# Fitting a nanobody to a Cohaesibacter acetyltransferase

On the ribosomal-protein-alanine N-acetyltransferase of Cohaesibacter, this nanobody covers a surface of helices, loops and strands where hydrophobic side chains lie among charged ones. All structures and binding changes described here come from computation, not measurement.

Target sequence: MGNDKKAKGASQGEQALDALPLSIRPILPHDVEAATLCGLEAWQSTIRVCLEAFSHDQFIALQEAFRLYLCSFASGAVEAGERIIVAELDGAVLGFCGYDNHKGYLSDLWVSPVWQGKGVAQALMDEARSTMLDQGRRFLTLEVLAQNHRAFAFYKKQGFVETKRRVKYDPVLKRRLMKIWMMQRL

Starting nanobody: QVQLQESGGGLVQPGGSLRLSCAASGSTGILLYAGWYRQDPGKGRELVALIISKDRTKYAGSVKGRFTISRDNAKNTVYLEMSSLKPEDTAVYYCNAIYKTGKYRAQEFWGQGTQVTVSS

A model of the two together, with the target as the first chain:
């Protein structure tokens, strides 16, 4: 009854454990506060360390922007095709992903720092990809900050390839930053 | 402040058994996730077993049927029962746990590692 056809030694790319038994579902109003904190913490741990420190007022503004953005999706006040899905485990929001089914575009992928490295981003990506395939999308595209090495490595591992990079004004960070566009054939 | 302490490692012959323990000290909150990882020299850590609430468990294919993860909430301890041990199970084993520490907050902790050696 064990599914172990071959006992193998440790770790050589052999059989990574399956992803956590997550519930992947559309964002709901009761998720908004947890998802806001998740996004802010993930942003701080990844983006902030690459940039000059924000002021306290800038952090408050960022937190409110996250909350209002997530509220719009939780209430359904969004364009057709736009989605936010959450990864949930036993009432906790571990991460969320935003995407546009109609454009084949991944707009957000945020995982709480304490849950990083446990397959949460993979589970969210798999769901977004599945939805895009069902809509007949041939390509999935995204934009990532060049300094976000963790995200860039993750997308490379997912089969994305860089298509261009350029300096672009980032309205959230209020700076011109090197951005990388990436694409994957579905 | 939570600290995780692993114990129960050691030297064992092929086919033998060991029980690893990961005891948490301090006020922890609700356990959301615990995992046992192992690491060979020169490689990254491999997740071998996990447990979440309601005793839902998952195992790496290489240990399924031989290892059992469990927990005792009263002792705030996570266990890895290892049986039918093979030389390829030789590694440093690490405990990883994530606790709910507030309404929207969680914290991750790692143990220091305990050596398991399976050899004739």
């Amino acid at each position: 009854m064990g599914n172990d056809k071959k006992a193998k030694g440790a770790s050589q790319g052999e059989q990574a454990l399956d992803a956590l038994p997550l519930s992947i579902r559309p964002i709901l109003p009761h998720d908004v506060e947890a998802a806001t904190l998740c996004g802010l913490e993930a942003w701080q741990s990844t983006i902030r360390v690459c940039l000059e420190a924000f002021s306290h007022d800038q952090f408050i503004a960022l937190q409110e922007a996250f909350r209002l953005y997530l509220c719009s999706f939780a209430s359904g006040a969004v364009e057709a095709g736009e989605r936010i899905i959450v990864a949930e485990l036993d009432g906790a929001v571990l991460g969320f992903c935003g995407y546009d089914n109609h454009k084949g575009y991944l707009s957000d992928l945020w995982v709480s720092p304490v849950w990083q490295g446990k397959g949460v981003a993979q589970a969210l990506m798999d769901e977004a990809r599945s939805t895009m395939l069902d809509q007949g999308r041939r390509f999935l595209t995204l934009e990532v900050l060049a300094q976000n090495h963790r995200a860039f490595a993750f997308y490379k591992k997912q089969g994305f390839v860089e298509t261009k990079r350029r300096v672009k004004y980032d309205p959230v960070l209020k700076r011109r930053l090197m951005k990388i566009w990436m694409m994957q054939r579905l | 402040q939570v600290q995780l302490q692993e114990s129960g490692g050691g030297l064992v012959q092929p086919g033998g058994s060991l029980r690893l323990s990961c005891a948490a000290s301090g006020s922890t909150g609700i356990l959301l996730y615990a995992g046992w990882y192992r690491q060979d020299p020169g490689k990254g850590r491999e997740l071998v077993a996990l447990i979440i609430s309601k005793d839902r468990t998952k195992y790496a294919g290489s240990v399924k049927g031989r290892f059992t993860i469990s927990r005792d909430n009263a002792k705030n301890t996570v266990y890895l029962e290892m049986s039918s041990l093979k030389p390829e199970d030789t590694a440093v084993y690490y405990c990883n746990a994530i606790y709910k520490t507030g309404k929207y907050r969680a914290q991750e902790f790692w143990g220091q590692g305990t050596q398991v050696t399976v050899s004739s």

Numbering runs sequentially along each chain rather than following an antibody scheme. Residues belong to the nanobody unless labelled as the target's, and CDR1 to CDR3 are its binding loops. Each candidate is built from and compared with the best design so far, initially the starting nanobody.

## 1. Y33→D

Y33 in CDR1 rests against target L20, W115 and K118. Predict the direction in which Y33→D shifts affinity.

Result: Downward; predicted affinity drops sharply, and no reliable binding arrangement emerges. Small, charged aspartate probably cannot cover the surface that the ring does.

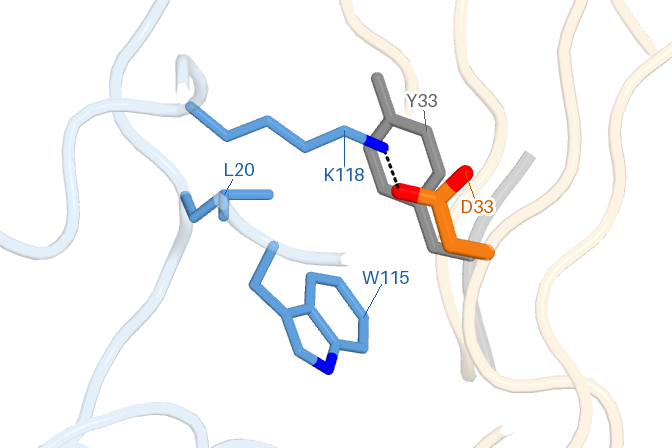
Y33→D beside target L20, W115 and K118, with the old side chain gray, the new one orange and target residues blue. Only one of the repeated predictions is pictured each time, with dashes for its possible hydrogen bonds; only those that persist from model to model count as bonds in the text.

## 2. Y59→T

Y59 in CDR2 only grazes target L17. Does Y59→T reduce predicted binding?

Result: No, computed binding holds. Threonine also grazes target L17, although K58 loses its packing against target D18. The ring seems dispensable, but without a gain the replacement is not kept.

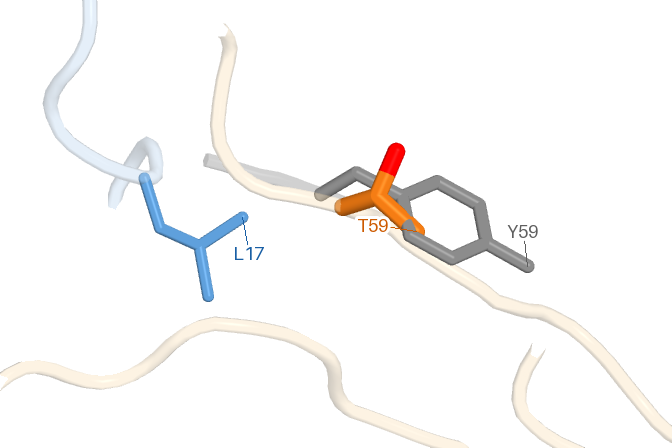
Y59→T beside target L17.

## 3. N96→Y

N96 in CDR3 hydrogen-bonds to target K118. Is N96→Y expected to make the nanobody stickier?

Result: No, it is predicted to be far less sticky. The complex is too uncertain to read, but a bulky ring plausibly crowds the site and breaks the hydrogen bond.

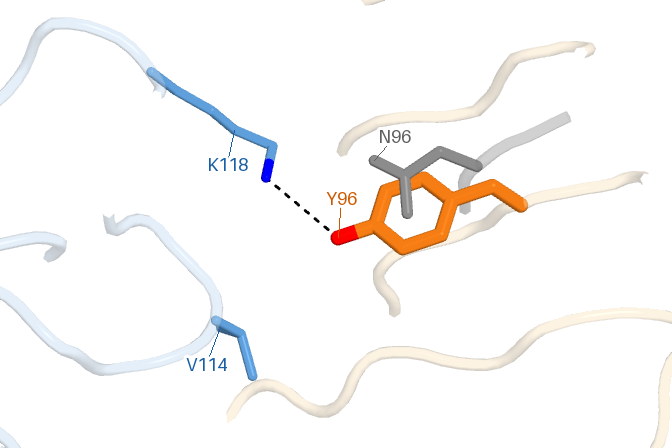
N96→Y near target V114 and K118.

## 4. I52→L and E108→R

I52 in CDR2 lies against target P21 and L89. E108 in CDR3 touches target V114 and forms a salt bridge with target K118. True or false: I52→L with E108→R would cost some predicted binding.

Result: True, much of the computed binding is lost, with no dependable placement. Arginine may repel the target's lysine, though the reshaped side chain at 52 could also contribute.

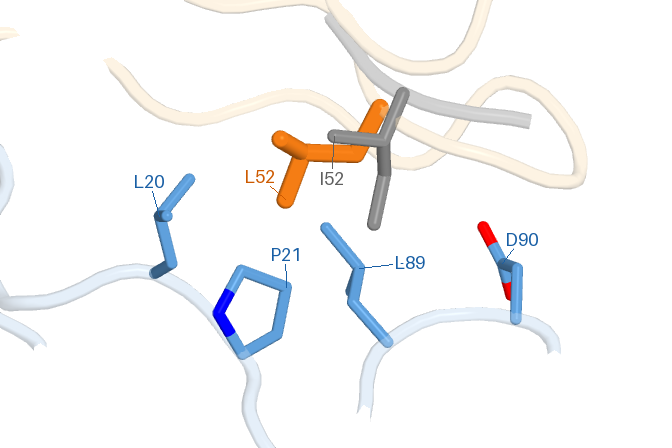
I52→L near target L20, P21, L89 and D90, with the candidate overlaid on the earlier pose.

## 5. R56→V and Y59→V

In CDR2, R56 brushes target P21 and Y59 brushes target L17. Predict which way R56→V with Y59→V moves affinity.

Result: Downward; modelled affinity falls steeply. V56 has no lasting contact, V59 still brushes target L17, and Y104 gains a hydrogen bond to target E33. These changes hardly explain the loss. Since position 59 tolerates threonine, R56→V is the likelier cause, but it is not isolated.

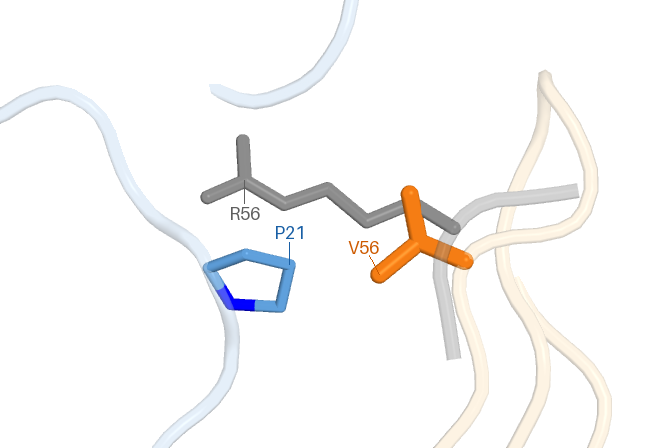
R56→V beside target P21.

## 6. I98→V

I98 in CDR3 nestles against target V114, W115 and K118. Does I98→V reduce predicted binding?

Result: Yes, computed binding is greatly reduced, and the nanobody has no convincing placement. Valine is only one carbon smaller, which suggests that this patch needs a close fit.

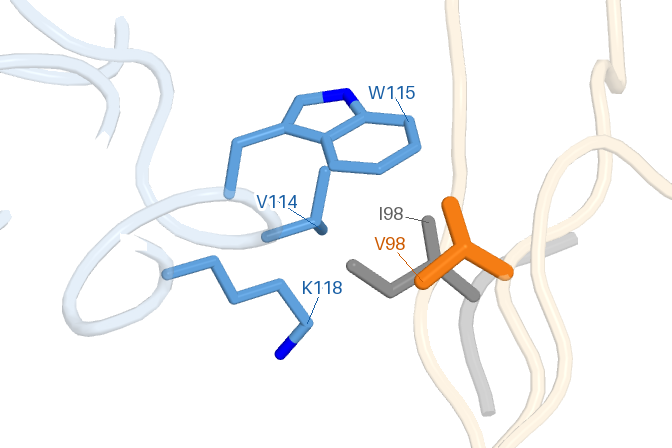
I98→V among target V114, W115 and K118.

## 7. Y59→R

Y59 sits at the interface's edge, just reaching target L17. Is Y59→R expected to make the nanobody stickier?

Result: No, it is predicted to be about equally sticky. Arginine makes no persistent target contact and probably faces solvent. The starting nanobody remains the best design so far.

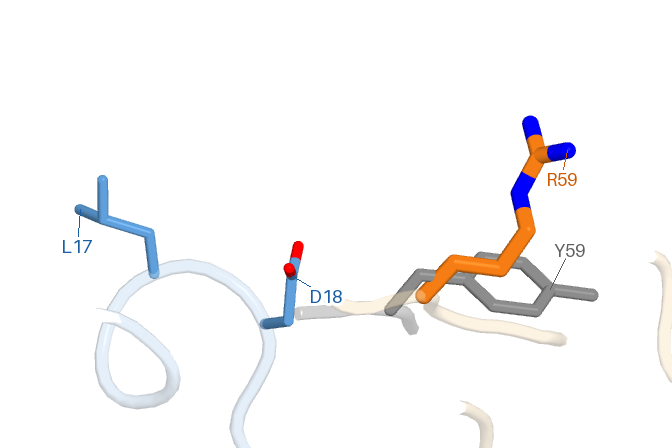
Y59→R near target L17 and D18.

## 8. L50→H

L50 in CDR2 leans on target L17. True or false: L50→H would cost some predicted binding.

Result: True, computed binding weakens, though less than in the earlier losses. The nanobody shifts, histidine merely skims target L20, and K58 loses its contacts with target D18 and A19. A polar ring likely suits this leucine-lined spot less well.

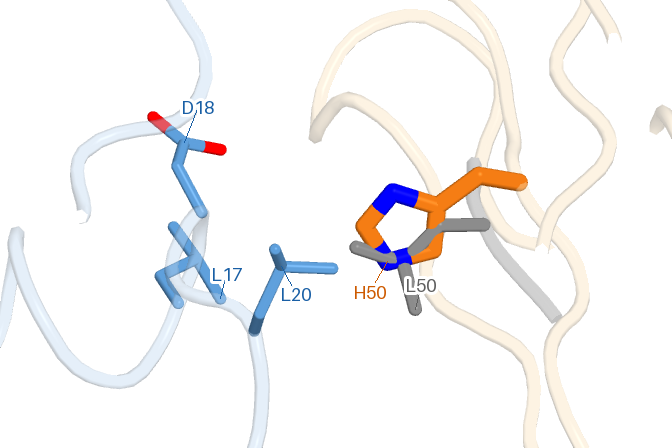
L50→H near target L17, D18 and L20.

## 9. I52→T and K58→R

In CDR2, I52 contacts target P21 and L89, while K58 touches target D18 and hydrogen-bonds to the backbone of target A19. Predict how I52→T with K58→R shifts affinity.

Result: Upward; predicted affinity rises, and both replacements are carried forward. T52 keeps the packing and adds a hydrogen bond to target D90, as do the backbones of S53 and K54. R58 lies against target D18 and P21, without lysine's hydrogen bond. The new network around the aspartate plausibly helps, but neither replacement can take sole credit.

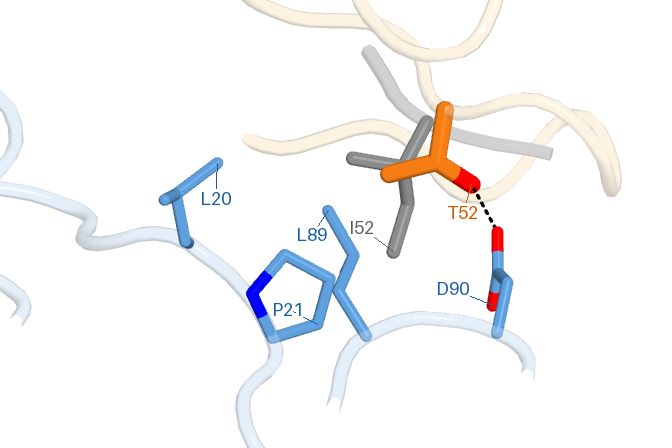
I52→T beside target L20, P21, L89 and D90.

## 10. I98→V

With T52 and R58 in place, I98 still meets target V114, W115 and K118. Does I98→V reduce predicted binding in this setting?

Result: Yes, computed binding again falls heavily, leaving no trustworthy complex. The added CDR2 bonds apparently cannot offset looser packing in CDR3.

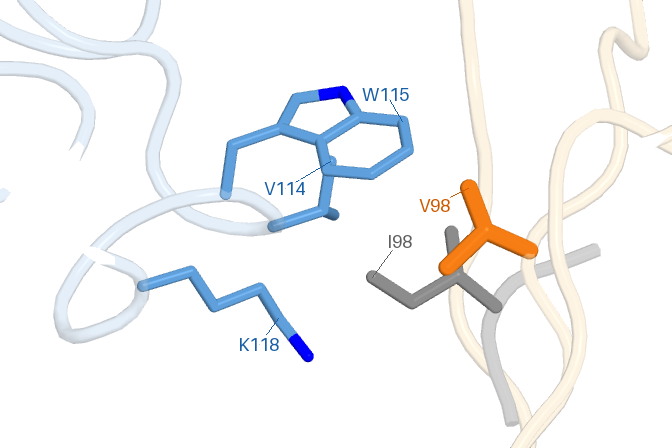
I98→V against target V114, W115 and K118.

## 11. R58→F

R58 lies along target D18 and P21. Is R58→F expected to make the nanobody stickier?

Result: No, it is modelled as much less sticky, and its placement is uncertain. A rigid, neutral ring may be a poor substitute for a flexible, positive side chain near an aspartate.

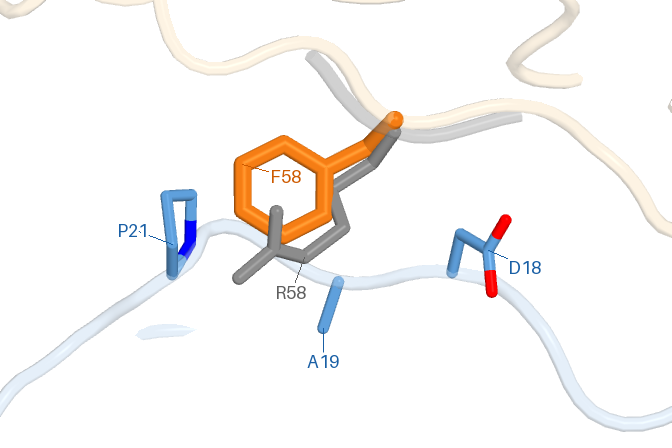
R58→F near target D18, A19 and P21, with the candidate overlaid on the earlier pose.

## 12. Y33→R and Y104→F

Y33 contacts target L20, W115 and K118. Y104 in CDR3 covers target E33, A34 and L37, hydrogen-bonding to that glutamate. True or false: Y33→R with Y104→F would cost some predicted binding.

Result: True, and the computed loss is large. F104 keeps the packing but lacks the hydroxyl for the hydrogen bond. R33 still touches target L20 and W115, but both it and N96 lose hold of target K118. Repulsion from that lysine and the missing hydroxyl could each contribute.

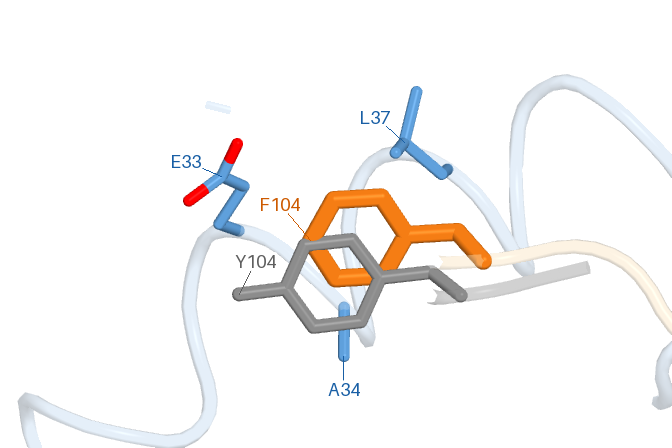
Y104→F beside target E33, A34 and L37.

## 13. K54→R

K54 in CDR2 touches target D90 and hydrogen-bonds to it through its own backbone. Predict the direction in which K54→R shifts affinity.

Result: Neither direction; predicted affinity is about unchanged, so K54 stays. Arginine preserves both contacts, probably because it has the same charge and the bond comes from the main chain.

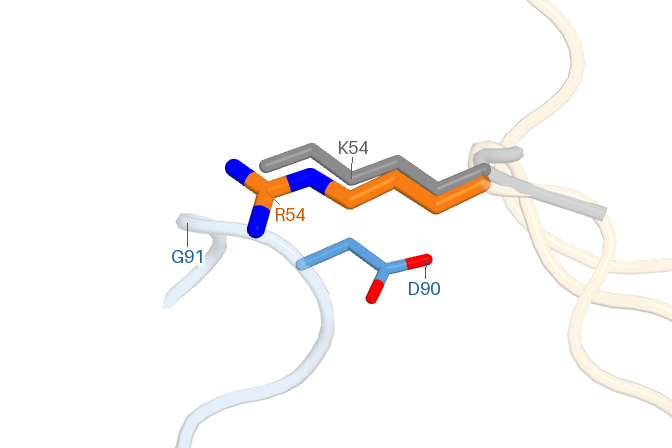
K54→R near target D90 and G91.

## 14. I98→E

I98 presses against target V114, W115 and K118. Does I98→E reduce predicted binding?

Result: Yes, computed binding drops severely, with no credible arrangement. Although glutamate could pair with lysine, it probably loses isoleucine's close hydrophobic fit and is costly to bury.

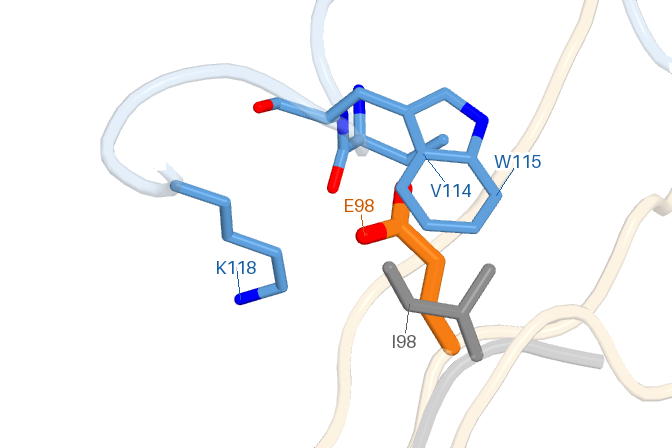
I98→E near target V114, W115 and K118, with the candidate overlaid on the earlier pose.

## 15. L32→E

L32 in CDR1 rests on target W115. Is L32→E expected to make the nanobody stickier?

Result: Yes, it is predicted to be stickier, and E32 joins T52 and R58 in the best design so far. Glutamate touches the same tryptophan, so the contacts do not explain the gain. Its carbon stem may maintain packing while its charge stays in water.

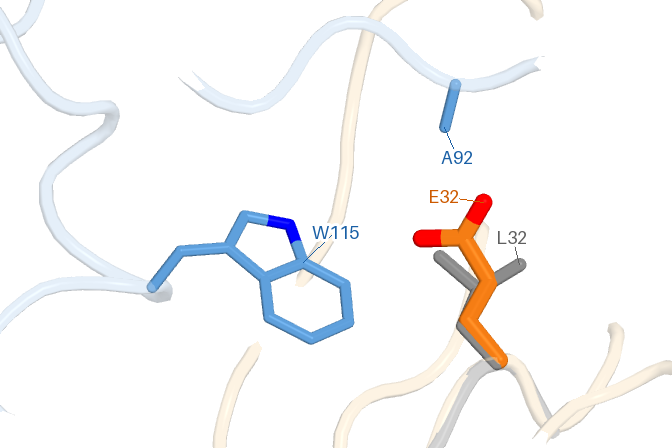
L32→E near target A92 and W115.

## 16. R58→Y and E108→D

R58 now rests on target P21, while E108 touches target V114 and forms its salt bridge with target K118. True or false: R58→Y with E108→D would cost some predicted binding.

Result: True, modelled binding is far weaker. D108 keeps both contacts, and Y58 reaches target P21 and L89. The nanobody shifts, gaining some packing elsewhere but parting E32 from target W115, and Y33 from target L20 and K118. Disturbing CDR1 may explain the loss, with either replacement possibly responsible.

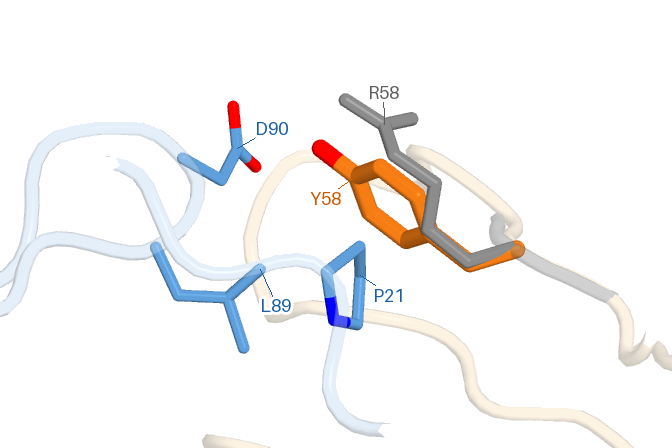
R58→Y near target P21, L89 and D90, with the earlier nanobody overlaid on the new pose.

## 17. Y33→F

Y33 sits against target L20, W115 and K118. Predict which way Y33→F moves affinity.

Result: Downward; predicted affinity falls sharply. In a shifted complex, F33 meets target L89 and W115, and S53 loses its hydrogen bond to target D90. Tyrosine's hydroxyl may help orient the ring, although no specific hydrogen bond accounts for this.

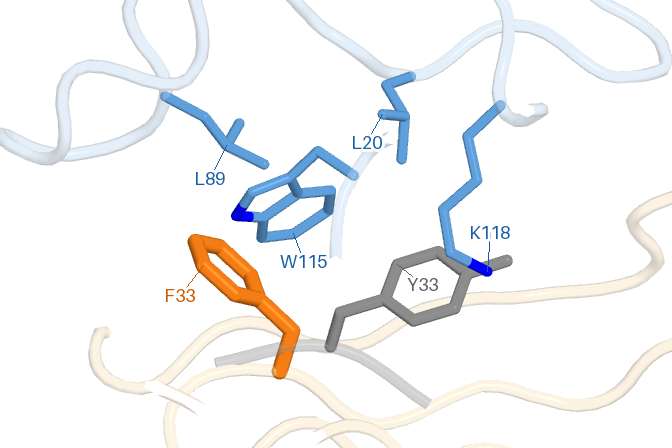
Y33→F among target L20, L89, W115 and K118.

## 18. R58→I

R58 leans on target P21. Does R58→I reduce predicted binding?

Result: Yes, computed binding is much reduced, and no reliable complex emerges. As with phenylalanine, hydrophobicity seems unable to stand in for reach and positive charge.

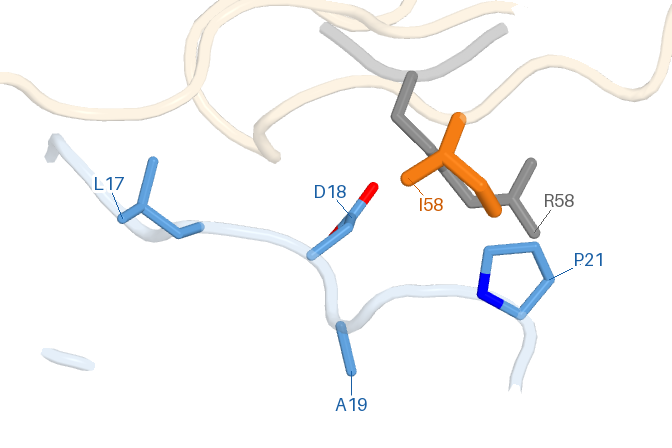
R58→I near target L17, D18, A19 and P21.

## The overall best design

Candidate 15, carrying L32→E, I52→T and K58→R, is predicted to bind far better than the starting nanobody. Confidence in its modelled interface is moderate.

Final sequence: QVQLQESGGGLVQPGGSLRLSCAASGSTGILEYAGWYRQDPGKGRELVALITSKDRTRYAGSVKGRFTISRDNAKNTVYLEMSSLKPEDTAVYYCNAIYKTGKYRAQEFWGQGTQVTVSS

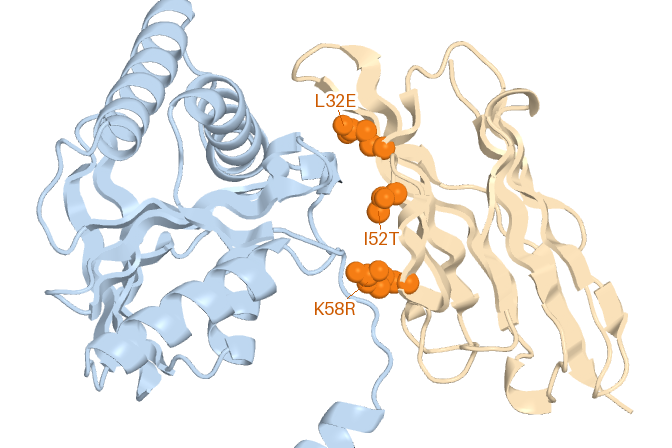
The final complex, with the target pale blue, the nanobody pale orange and the replaced side chains as orange spheres.

## What this target wants

Around target V114, W115 and K118, the predictions favor tyrosine at 33, isoleucine at 98 and a small hydrogen-bonding asparagine at 96. Glutamate is preferred to leucine at 32. E108 supplies a salt bridge and Y104 covers a neighboring helix, though neither is tested alone.

Around target P21 and D90, they favor threonine at 52 together with a long, positive arginine at 58, and leucine over histidine at 50. R56 also looks worth keeping: in the final model it forms a salt bridge with target D90 and a hydrogen bond to the backbone of target P21. Position 54 accepts lysine or arginine, and 59 tolerates threonine or arginine.

The predictions argue against a bulky ring at 96, a smaller or charged side chain at 98, and hydrophobic replacements at 58. Even trimming a single group, as in Y33→F or I98→V, can cost much of the predicted binding.